Target: DinB-like domain-containing protein, from Gemmatimonadaceae bacterium.

Target sequence: MELDLTQGIAVLERTPQTLRAMLSGLSDDWLRGTEDPETWSPYTVVGHLIHGERSDWIHPAFGPVTLRQLLATWVAHDLGHVAQIARVMAKQYRDAVGPWRAYLPVMDR

Starting design, a minibinder: PDFDKFSLEQLLDFLEIAQKEELKIFVKAWEKYEAIEAADDDDDETEKKINELYKELREEMDELYDALMKQLEAEAKQ

Here is the predicted structure of the unmutated complex.
Amino acid sequence: MELDLTQGIAVLERTPQTLRAMLSGLSDDWLRGTEDPETWSPYTVVGHLIHGERSDWIHPAFGPVTLRQLLATWVAHDLGHVAQIARVMAKQYRDAVGPWRAYLPVMDR
Amino acid sequence: PDFDKFSLEQLLDFLEIAQKEELKIFVKAWEKYEAIEAADDDDDETEKKINELYKELREEMDELYDALMKQLEAEAKQ
């Protein structure tokens, strides 16, 4: 898929609303639940996204990046964290799903 | 900042503000980048201008982050 500034911006603008739809109104068990004690909860992921370390992406360890690469990286990073939140939430029911766990790859990744 | 003292709704409101402001800065940089590439400068001058643009972009992002974190911290103390 070719890089598109307008579509990239549109995806990025949606991140807060996507997370609001996933998390608003849920109990602390959902918001602060983790896969493991050293992994991030959904609450922590939201805080990380606010932290806004995009300036570090301008001068990565790999050398200079283009603005096109920065846009693509930003989109992939936001969506990666949306996926992370979805996985952590699904894993809260790891025991509750019983034998169906074998058919749910999210429970073991 | 210590996010633990904020509700999820407060953090989501802040994320929305932060994302909007960062995107404004990024779009402005993108427009400048295209103007630099469209100019009839030699390769060395073009590279110099792009490097200055990246420095300005980094500075603007850092300044925005600092301002947002100060605002978030001030709201926590009310």
């Amino acid at each position: 898929m070719e890089l598109d500034l307008t579509q990239g911006i549109a995806v990025l603008e949606r991140t807060p609303q996507t997370l609001r739809a996933m998390l608003s109104g849920l109990s602390d068990d959902w918001l602060r639940g983790t896969e493991d004690p050293e992994t991030w909860s959904p609450y922590t992921v939201v805080g990380h996204l606010i932290h806004g370390e995009r300036s570090d992406w301008i001068h990565p360890a790999f050398g200079p990046v283009t603005l096109r690469q920065l846009l693509a990286t930003w989109v992939a990073h936001d969506l990666g964290h949306v996926a992370q939140i979805a996985r952590v939430m699904a894993k809260q029911y790891r025991d509750a799903v019983g034998p169906w766990r074998a058919y749910l790859p999210v429970m073991d990744r | 900042p210590d996010f633990d003292k904020f509700s999820l709704e407060q953090l989501l409101d802040f994320l929305e503000i932060a994302q909007k402001e960062e995107l404004k800065i990024f779009v402005k940089a993108w427009e400048k980048y295209e103007a630099i590439e469209a100019a009839d400068d030699d390769d060395d001058e073009t590279e110099k201008k792009i490097n200055e643009l990246y420095k300005e972009l980094r500075e603007e992002m850092d300044e925005l982050y600092d301002a947002l974190m100060k605002q978030l911290e001030a709201e926590a103390k009310q």

The structures and outcomes here are all computed, none measured, so the effects on binding are model predictions that experiments may not bear out.

### Glu16 to Arg, Leu23 to Phe, Phe26 to Trp, Arg58 to Phe

Q: The template is the starting design. This mutant changes Glu16, Leu23 and Phe26 in the binder's helix 1 and Arg58 in its helix 2. How does it compare?

A: Predicted affinity is lower, so the template stays. In the template, Phe26 packs against target Leu5, Leu67, Leu70, Leu71 and Trp74; Trp26 keeps all but Leu5. Phe23 holds the same neighbors as Leu23. Arg16 still meets target Pro16 but loses Glu16's salt bridge with target Arg20. Phe58 trades a salt bridge with target Asp56 for contact with Ile58 and Pro60. The larger Trp26 may fit its greasy surroundings less well, but four mutations arrive together.

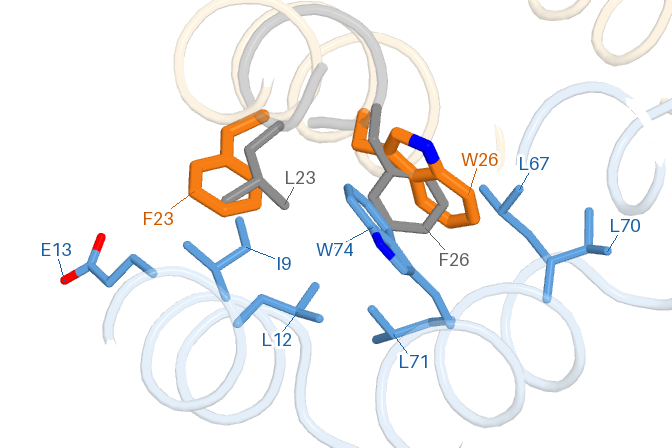
Phe26 to Trp and Leu23 to Phe beside target Ile9, Leu12, Glu13, Leu67, Leu70, Leu71 and Trp74, with the old side chain gray, the new one orange and the target's residues blue. Each close-up shows one of several predicted models, with close polar atoms joined by dashes; the text counts only contacts that most of the models share.

### Leu12 to Arg, Glu16 to Tyr, Ala29 to Asp, Trp30 to Gln

Q: All four mutations fall in helix 1, and two replace large or greasy side chains with polar ones. What happens to the prediction?

A: Predicted affinity is much lower, and the template is unchanged. Leu12 sits against target Leu19, Arg20 and Val46; Arg12 keeps only Arg20, a like charge, and adds a hydrogen bond to Ser24. Gln30 keeps Leu67 but loses Trp30's contacts with Leu5, Arg68 and Leu71. Tyr16 loses the salt bridge with Arg20, while Asp29 still only grazes Leu67. A likely contributor is the positive charge placed beside Arg20, though the loss of Trp30 cannot be separated from it.

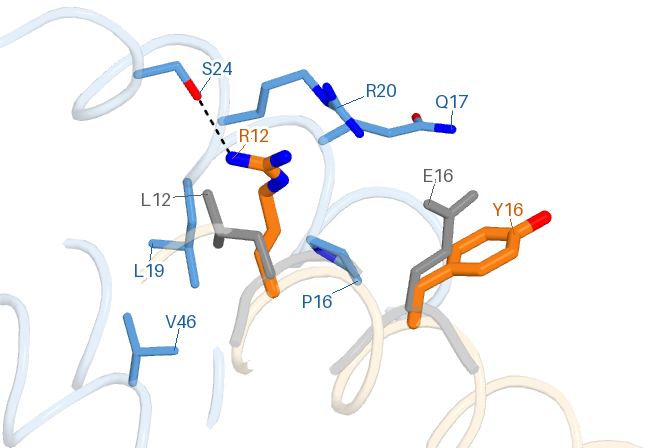
Leu12 to Arg and Glu16 to Tyr, with target Pro16, Gln17, Leu19, Arg20, Ser24 and Val46.

### Glu9 to Asp, Leu11 to Ile, Phe26 to Leu, Val27 to Met

Q: These helix 1 mutations all look conservative: acid for acid, greasy for greasy. Does the mutant hold up?

A: No; it is computed to be strongly unfavorable, and the template stays. Leu26 touches only target Leu71 and Trp74, giving up Leu5, Leu67 and Leu70. Asp9 keeps the salt bridge with Arg20 but not Glu9's hydrogen bond to Ser24. Ile11 exchanges Ile50 for Val46, and Met27 stays on Ile9. The smaller, non-aromatic Leu26 probably fills its site poorly, although the other three mutations may share the blame.

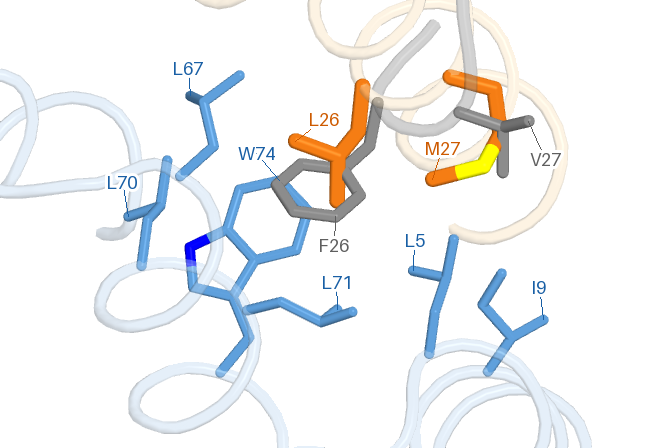
Phe26 to Leu and Val27 to Met, with target Leu5, Ile9, Leu67, Leu70, Leu71 and Trp74.

### Phe6 to Tyr, Leu8 to Asn, Glu22 to Leu

Q: Phe6 lies in the loop before helix 1; Leu8 and Glu22 lie in the helix. One mutation adds a hydroxyl, one adds polarity and one removes a charge. What is the net result?

A: Predicted affinity is essentially unchanged, so the template is kept. Residue 6 bonds to target Tyr43 through its backbone, which the new side chain leaves intact. Asn8 keeps Leu31 but loses Leu23. Leu22 gives up Glu22's salt bridge with target Arg54, yet still packs against Arg54 and Trp74. That retained packing may offset the lost charge pair.

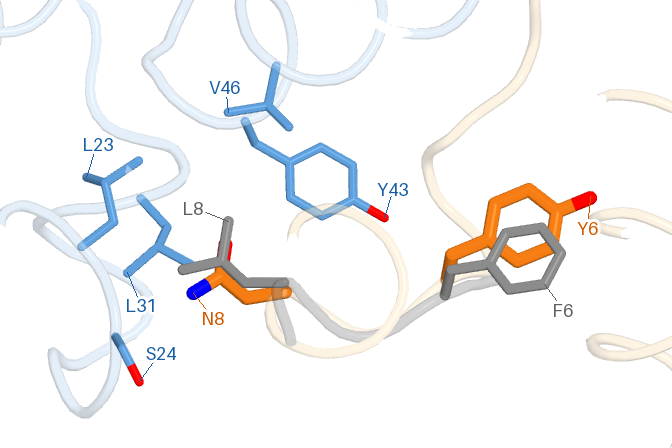
Leu8 to Asn and Phe6 to Tyr, with target Leu23, Ser24, Leu31, Tyr43 and Val46.

### Leu15 to Phe, Arg58 to Phe, Met61 to Arg

Q: A larger side chain enters helix 1 at position 15, while helix 2 loses one arginine and gains another. Does the balance shift?

A: Hardly: the mutant is predicted to bind about as well as the template, which remains in place. Phe15 keeps Leu15's contacts with target Pro16, Leu49 and Ile50 and reaches Thr15 and Leu19 too, as a bigger side chain can. Phe58 keeps His59 but loses Ser55 and the salt bridge with Asp56. Arg61 makes only slight contact, and nearby Asp62 loses its hydrogen bond to Ser55. Gains and losses may cancel.

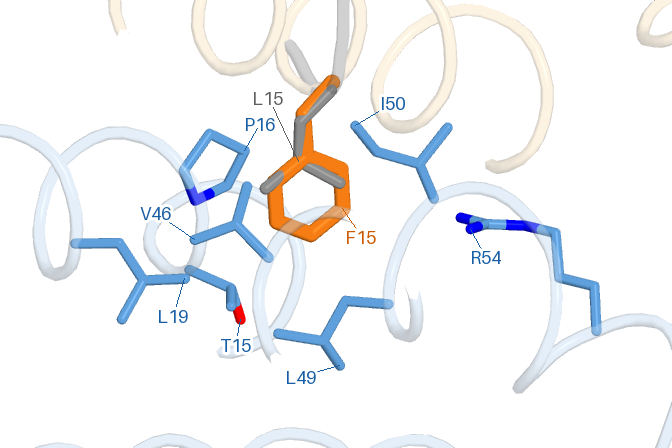
Leu15 to Phe, with target Thr15, Pro16, Leu19, Val46, Leu49, Ile50 and Arg54.

### Lys5 to Asp, Phe14 to Tyr, Leu23 to Pro, Glu47 to Lys

Q: Lys5 is in the loop, Phe14 and Leu23 are in helix 1, and Glu47 is in helix 2. What does this mix do?

A: It is computed to be unfavorable, and the template stands. Pro23 keeps target Ile9 and Glu13 but loses Leu12 and Trp74. Tyr14 still packs against Ile50 and gains a hydrogen bond to its backbone. Position 5 only brushes Tyr43 before and after, and position 47 has no steady contact either way. Proline generally disrupts a helix, so Pro23 is a plausible cause, though not an isolated one.

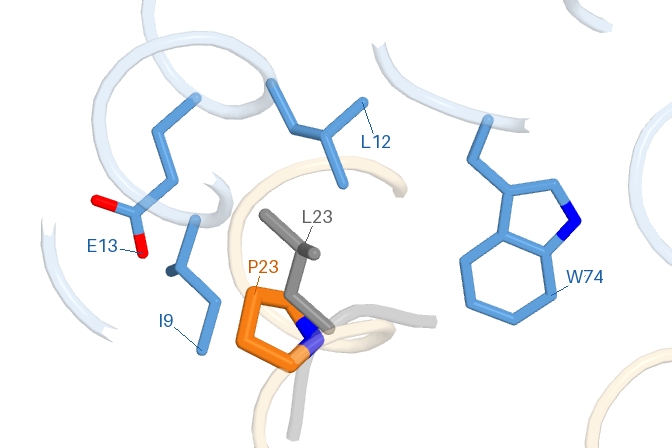
Leu23 to Pro, with target Ile9, Leu12, Glu13 and Trp74.

### Leu8 to Asp, Asp13 to Glu, Tyr54 to Val, Asp62 to Glu

Q: Helix 1 gains a charge at position 8 and a longer acid at 13; helix 2 loses an aromatic ring at 54 and gains a longer acid at 62. Is this tolerated?

A: Predicted affinity is lower, so nothing is carried forward. Asp8 keeps target Leu31 but loses Leu23. Glu13 no longer forms Asp13's salt bridge with Arg20. Val54 retains Ile58 but gives up Leu67 and the hydrogen bond to Val65's backbone, while Glu62 loses the one to Ser55. Valine's small size may leave site 54 underfilled, but the drop belongs to the whole set.

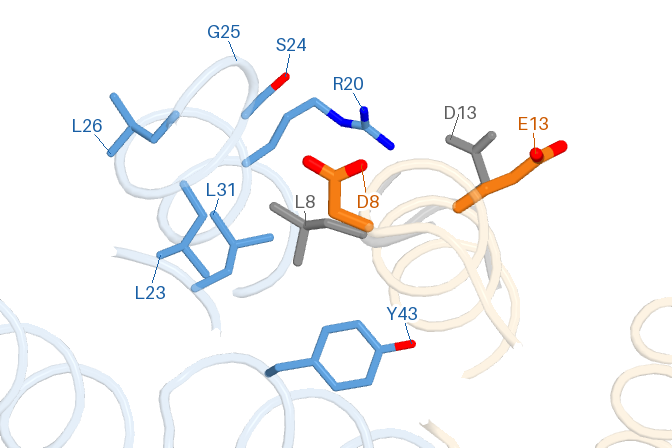
Leu8 to Asp and Asp13 to Glu, with target Arg20, Leu23, Ser24, Gly25, Leu26, Leu31 and Tyr43.

### Asp4 to Asn, Glu9 to Lys, Arg58 to Lys

Q: Two acids, one in the loop and one in helix 1, lose their negative charge, while helix 2 keeps its positive one. How much does charge matter here?

A: Little, in this prediction: affinity is about the same, and the template does not change. Asn4 loses the salt bridge with target Arg32, and Lys9 loses both the salt bridge with Arg20 and the hydrogen bond to Ser24. Lys58 keeps the salt bridge with Asp56 and moves its packing to Ile58. The contacts do not explain why two lost charge pairs cost so little.

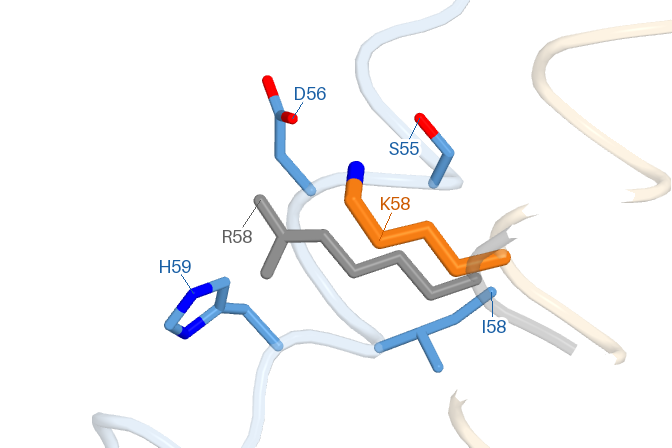
Arg58 to Lys, with target Ser55, Asp56, Ile58 and His59.

### Asp13 to Met, Leu15 to Phe, Glu22 to Ala, Leu23 to Phe

Q: Helix 1 now loses two acids and gains two aromatic rings. Which way does the prediction move?

A: Neither way clearly; predicted affinity is level with the template, which stays. Met13 and Ala22 end the salt bridges with target Arg20 and Arg54, though Ala22 still touches Trp74. Phe15 again adds Thr15 and Leu19 to its neighbors, and Phe23 matches Leu23's contacts. The extra packing by the larger Phe15 may compensate for the lost charge pairs.

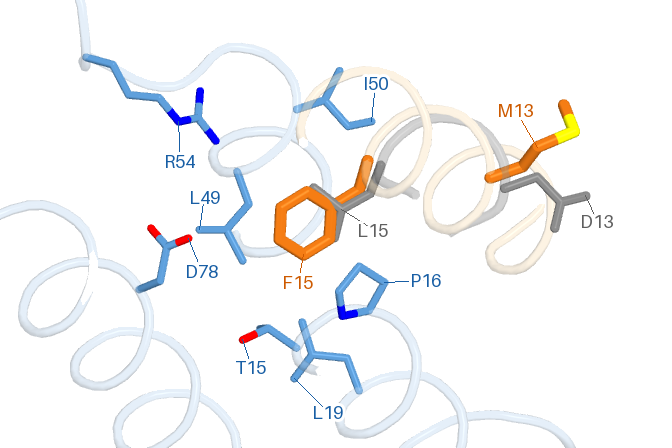
Leu15 to Phe and Asp13 to Met, with target Thr15, Pro16, Leu19, Leu49, Ile50, Arg54 and Asp78.

### Phe3 to Val, Phe26 to Pro, Glu34 to Asp

Q: Phe3 is in the loop; Phe26 and Glu34 are in helix 1. Can the mutant do without both rings?

A: Predicted affinity is lower, and the template remains. Val3 keeps everything Phe3 has: the backbone hydrogen bond to target Tyr43 and packing against Gly47 and Ile50. Pro26 keeps only Leu71 out of Phe26's five neighbors. Asp34 loses a slight touch on Arg68. The likeliest culprit is Pro26, which is smaller than Phe and ill suited to a helix.

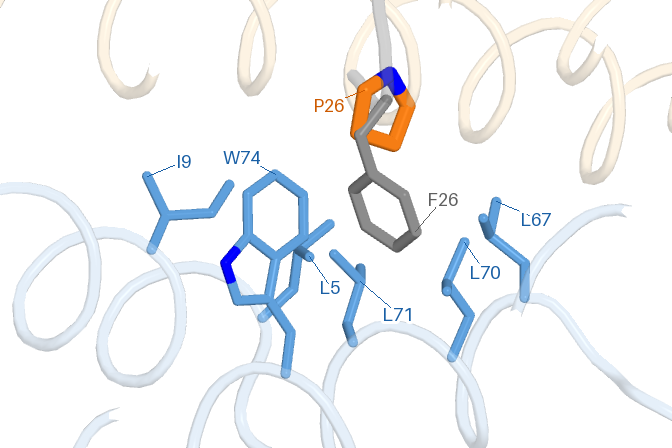
Phe26 to Pro, with target Leu5, Ile9, Leu67, Leu70, Leu71 and Trp74.

### Phe3 to Glu, Glu9 to Asp, Leu11 to Met, Tyr65 to Thr

Q: The loop gains a charge, helix 1 has two mild swaps, and helix 2 loses a ring at position 65. What is the outcome?

A: The mutant is predicted to be on a par with the template, so no mutation is adopted. Glu3 loses all steady contact, including the backbone bond to target Tyr43. Asp9 keeps Arg20 but loses Ser24. Met11 retains Tyr43 and Ile50 and adds Val46, while Thr65 loses the hydrogen bond to His51. Flexible, greasy Met11 may recover some of what is lost elsewhere.

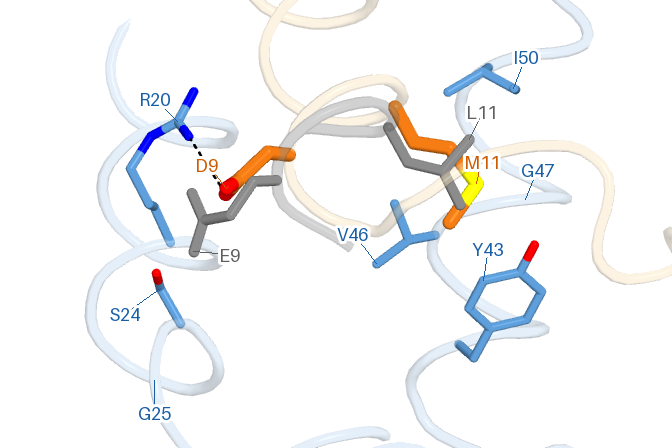
Leu11 to Met and Glu9 to Asp, with target Arg20, Ser24, Gly25, Tyr43, Val46, Gly47 and Ile50.

### Leu11 to Glu, Glu16 to Leu, Ala29 to Val, Met61 to Phe

Q: In helix 1 a greasy residue becomes acidic, an acid becomes greasy and a small residue grows; in helix 2, Met61 becomes aromatic. Does the exchange pay?

A: Predicted affinity shows no real change, and the template is retained. Glu11 still packs against target Tyr43 and Ile50 and adds a hydrogen bond to Tyr43. Leu16 keeps Pro16 but loses the salt bridge with Arg20. Val29 now packs against Leu67, and Phe61 against Arg54, Ser55 and Trp74. The added greasy contact may balance the missing charge pair.

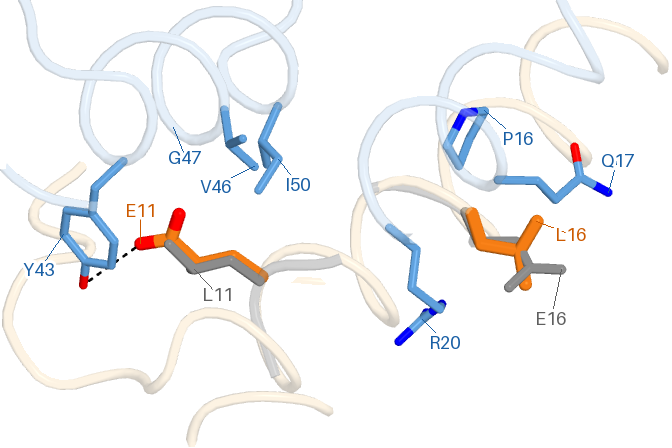
Leu11 to Glu and Glu16 to Leu, with target Pro16, Gln17, Arg20, Tyr43, Val46, Gly47 and Ile50.

### Pro1 to Ser, Leu23 to Ile, Tyr54 to Trp

Q: Pro1 is at the start of the chain, Leu23 is in helix 1 and Tyr54 is in helix 2. What do these three do together?

A: Predicted affinity is higher, so all three mutations enter the template. Trp54 keeps target Ile58 and Leu67 and adds packing against Val65, Thr66 and Leu70, at the cost of Tyr54's hydrogen bond to Val65's backbone. Ile23 has the same neighbors as Leu23, and residue 1 has no steady contact before or after. The larger aromatic Trp54 is the likeliest source of the gain, although no mutant isolates it.

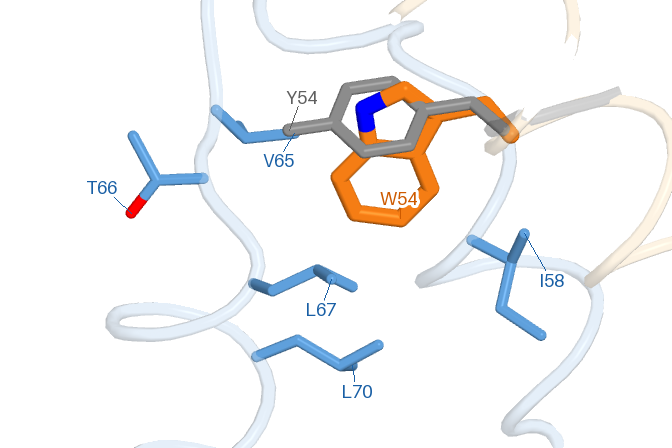
Tyr54 to Trp, with target Ile58, Val65, Thr66, Leu67 and Leu70.

### Asp4 to Lys, Ala18 to Gly, Leu53 to Val, Arg58 to Glu

Q: Against the new template, two charges flip, at loop position 4 and helix 2 position 58, and two greasy residues shrink. What follows?

A: Predicted affinity stays about the same, as does the template. Residue 4 only grazes target Tyr43 with either charge. Glu58 packs against Ile58 just as Arg58 does. Val53 loses Leu67, and Gly18 loses a faint touch on Ile50. With no salt bridge at position 58 in this template, reversing its charge may have little to break.

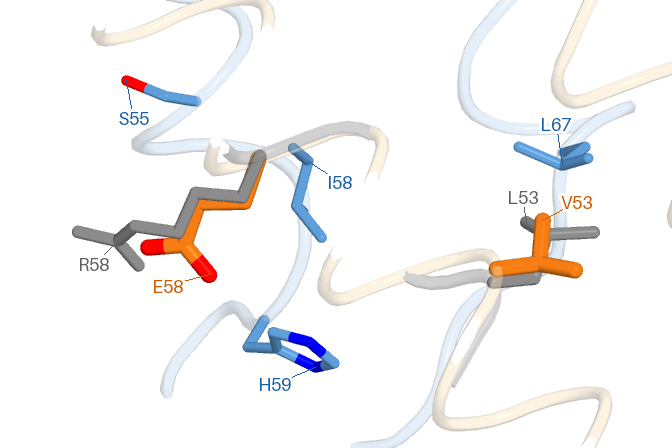
Arg58 to Glu and Leu53 to Val, with target Ser55, Ile58, His59 and Leu67.

### Glu9 to Asp, Tyr33 to Leu, Met61 to Phe

Q: Helix 1 receives a shorter acid and loses a ring; helix 2 gains one. Is there a difference?

A: None of note: predicted affinity matches the template's, and the template is kept. Asp9 preserves both the salt bridge with target Arg20 and the hydrogen bond to Ser24. Leu33 packs against Leu67 as Tyr33 does. Phe61 gains Arg54, Ser55 and Ile58. Because position 33 meets a greasy residue, leucine plausibly serves as well as tyrosine.

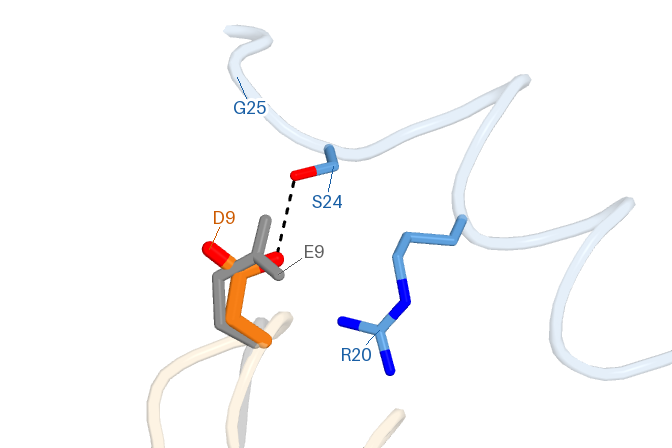
Glu9 to Asp, with target Arg20, Ser24 and Gly25.

### Glu16 to Thr, Glu22 to Arg, Ala29 to Leu, Leu72 to Phe

Q: Helix 1 loses two acids, one of them to an arginine, and both helices gain greasy bulk. How does the mutant fare?

A: It comes out roughly equal to the template, which stays. Thr16 only skims target Pro16 and Arg20, without the salt bridge. Arg22 loses the one with Arg54 but keeps Trp74 and hydrogen-bonds to the backbone of Leu49 and Ile50. Leu29 adds little, while Phe72 gains Ile50. Arg22's new hydrogen bonds may make up for its lost charge pair.

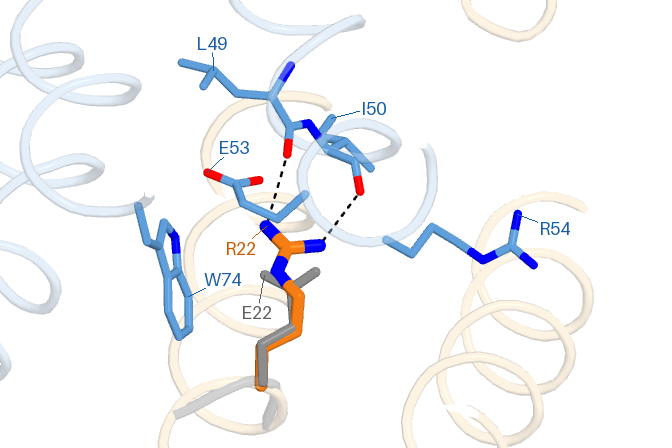
Glu22 to Arg, with target Leu49, Ile50, Glu53, Arg54 and Trp74.

### Glu16 to Phe, Tyr33 to Ile, Arg58 to Phe

Q: Three mutations, two in helix 1 and one in helix 2, leave only greasy side chains at these sites. Is more grease better?

A: Not noticeably; predicted affinity is about the same, and the template holds. Phe16 keeps target Pro16 but loses the salt bridge with Arg20. Ile33 still packs against Leu67. Phe58 keeps Ile58 and adds Arg54 and Ser55, while Trp54 loses Ile58. The wider contact of Phe58 may be offset by losses elsewhere.

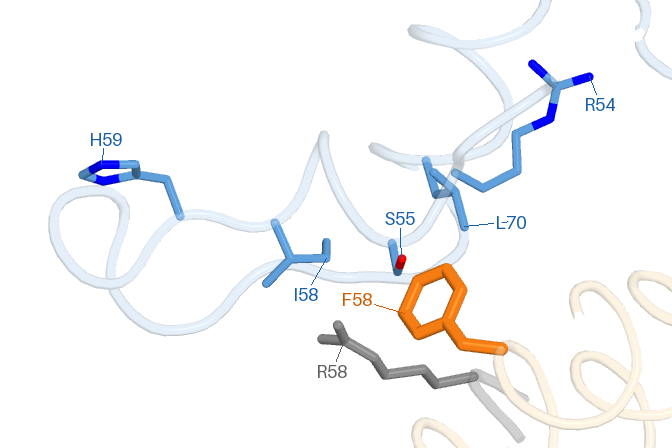
Arg58 to Phe, with target Arg54, Ser55, Ile58, His59 and Leu70.

### Glu16 to Leu, Glu22 to Val, Phe26 to Met, Asp62 to Ser

Q: Helix 1 swaps two acids for greasy residues and a ring for a flexible chain; helix 2 loses an acid. What does the model say?

A: The mutant is computed to be unfavorable, leaving the template as it is. Met26 keeps target Leu70 and Trp74 but loses Leu67 and Leu71. Leu16 and Val22 lose the salt bridges with Arg20 and Arg54, and Ser62 loses a slight touch on Ser55. Met26 lacks the ring of Phe26, which may be why it covers less of this greasy patch.

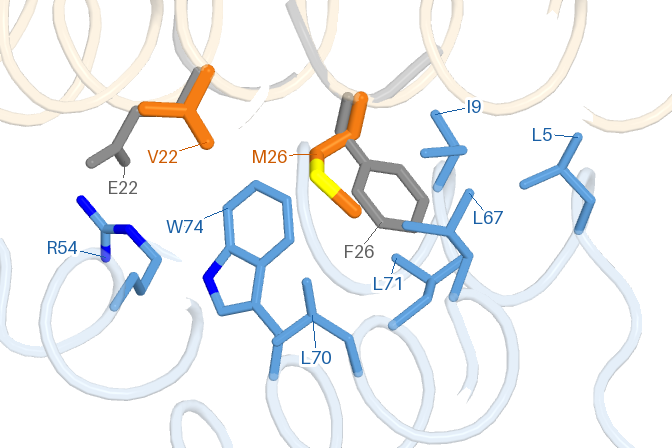
Phe26 to Met and Glu22 to Val, with target Leu5, Ile9, Arg54, Leu67, Leu70, Leu71 and Trp74.

### Asp4 to Thr, Glu9 to Asp, Leu15 to Phe, Tyr33 to Leu

Q: The loop loses a charge at position 4, while helix 1 takes a shorter acid, a new ring and a leucine in place of tyrosine. Does this combination help?

A: Yes, predicted affinity is higher, and all four mutations join the template. Phe15 keeps target Pro16, Leu49 and Ile50 and adds Thr15. Asp9 retains Arg20 and Ser24, Leu33 retains Leu67, and Thr4 touches Arg32 and Tyr43 only lightly. The larger Phe15 may contribute most, but the combination is what is tested.

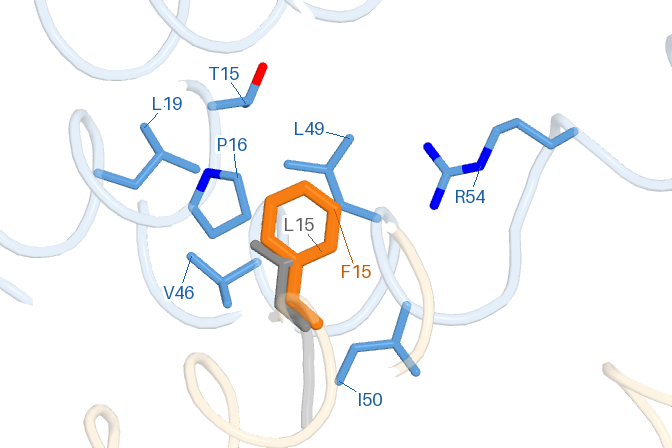
Leu15 to Phe, with target Thr15, Pro16, Leu19, Val46, Leu49, Ile50 and Arg54.

### What this target wants from a binder

The last template is the best design overall. It differs from the start by Pro1 to Ser, Asp4 to Thr, Glu9 to Asp, Leu15 to Phe, Leu23 to Ile, Tyr33 to Leu and Tyr54 to Trp.

Final design: SDFTKFSLDQLLDFFEIAQKEEIKIFVKAWEKLEAIEAADDDDDETEKKINELWKELREEMDELYDALMKQLEAEAKQ

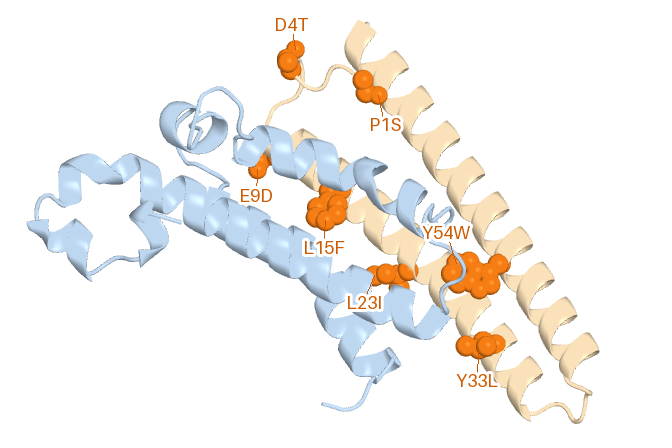
The whole final complex, with the target pale blue, the binder pale orange and the side chains that differ from the start shown as orange spheres.

The predictions favor a greasy, well-filled interface. Binder position 26 gives the most consistent lesson: Phe suits the patch of target Leu5, Leu67, Leu70, Leu71 and Trp74, and every mutant replacing it, with Trp, Leu, Pro or Met, scores lower, always alongside other mutations. Position 54 favors a large aromatic: Trp appears in a gain, Val in a loss. Position 15 accepts Phe, neutral in two mutants and part of a gain in a third. Position 23 suits Ile or Leu; Phe gives mixed results, and Pro is best avoided. Leu is enough at position 33.

Near target Arg20, acids at binder positions 9, 13 and 16 are reasonable, but no single one looks essential, since each can be replaced in some mutant without a clear loss. Arg at position 12 is a poor bet, as is giving up Trp30, though the two are tested only together. Positions 22 and 58 tolerate varied chemistry, so they are places to adjust other properties rather than to seek large predicted gains.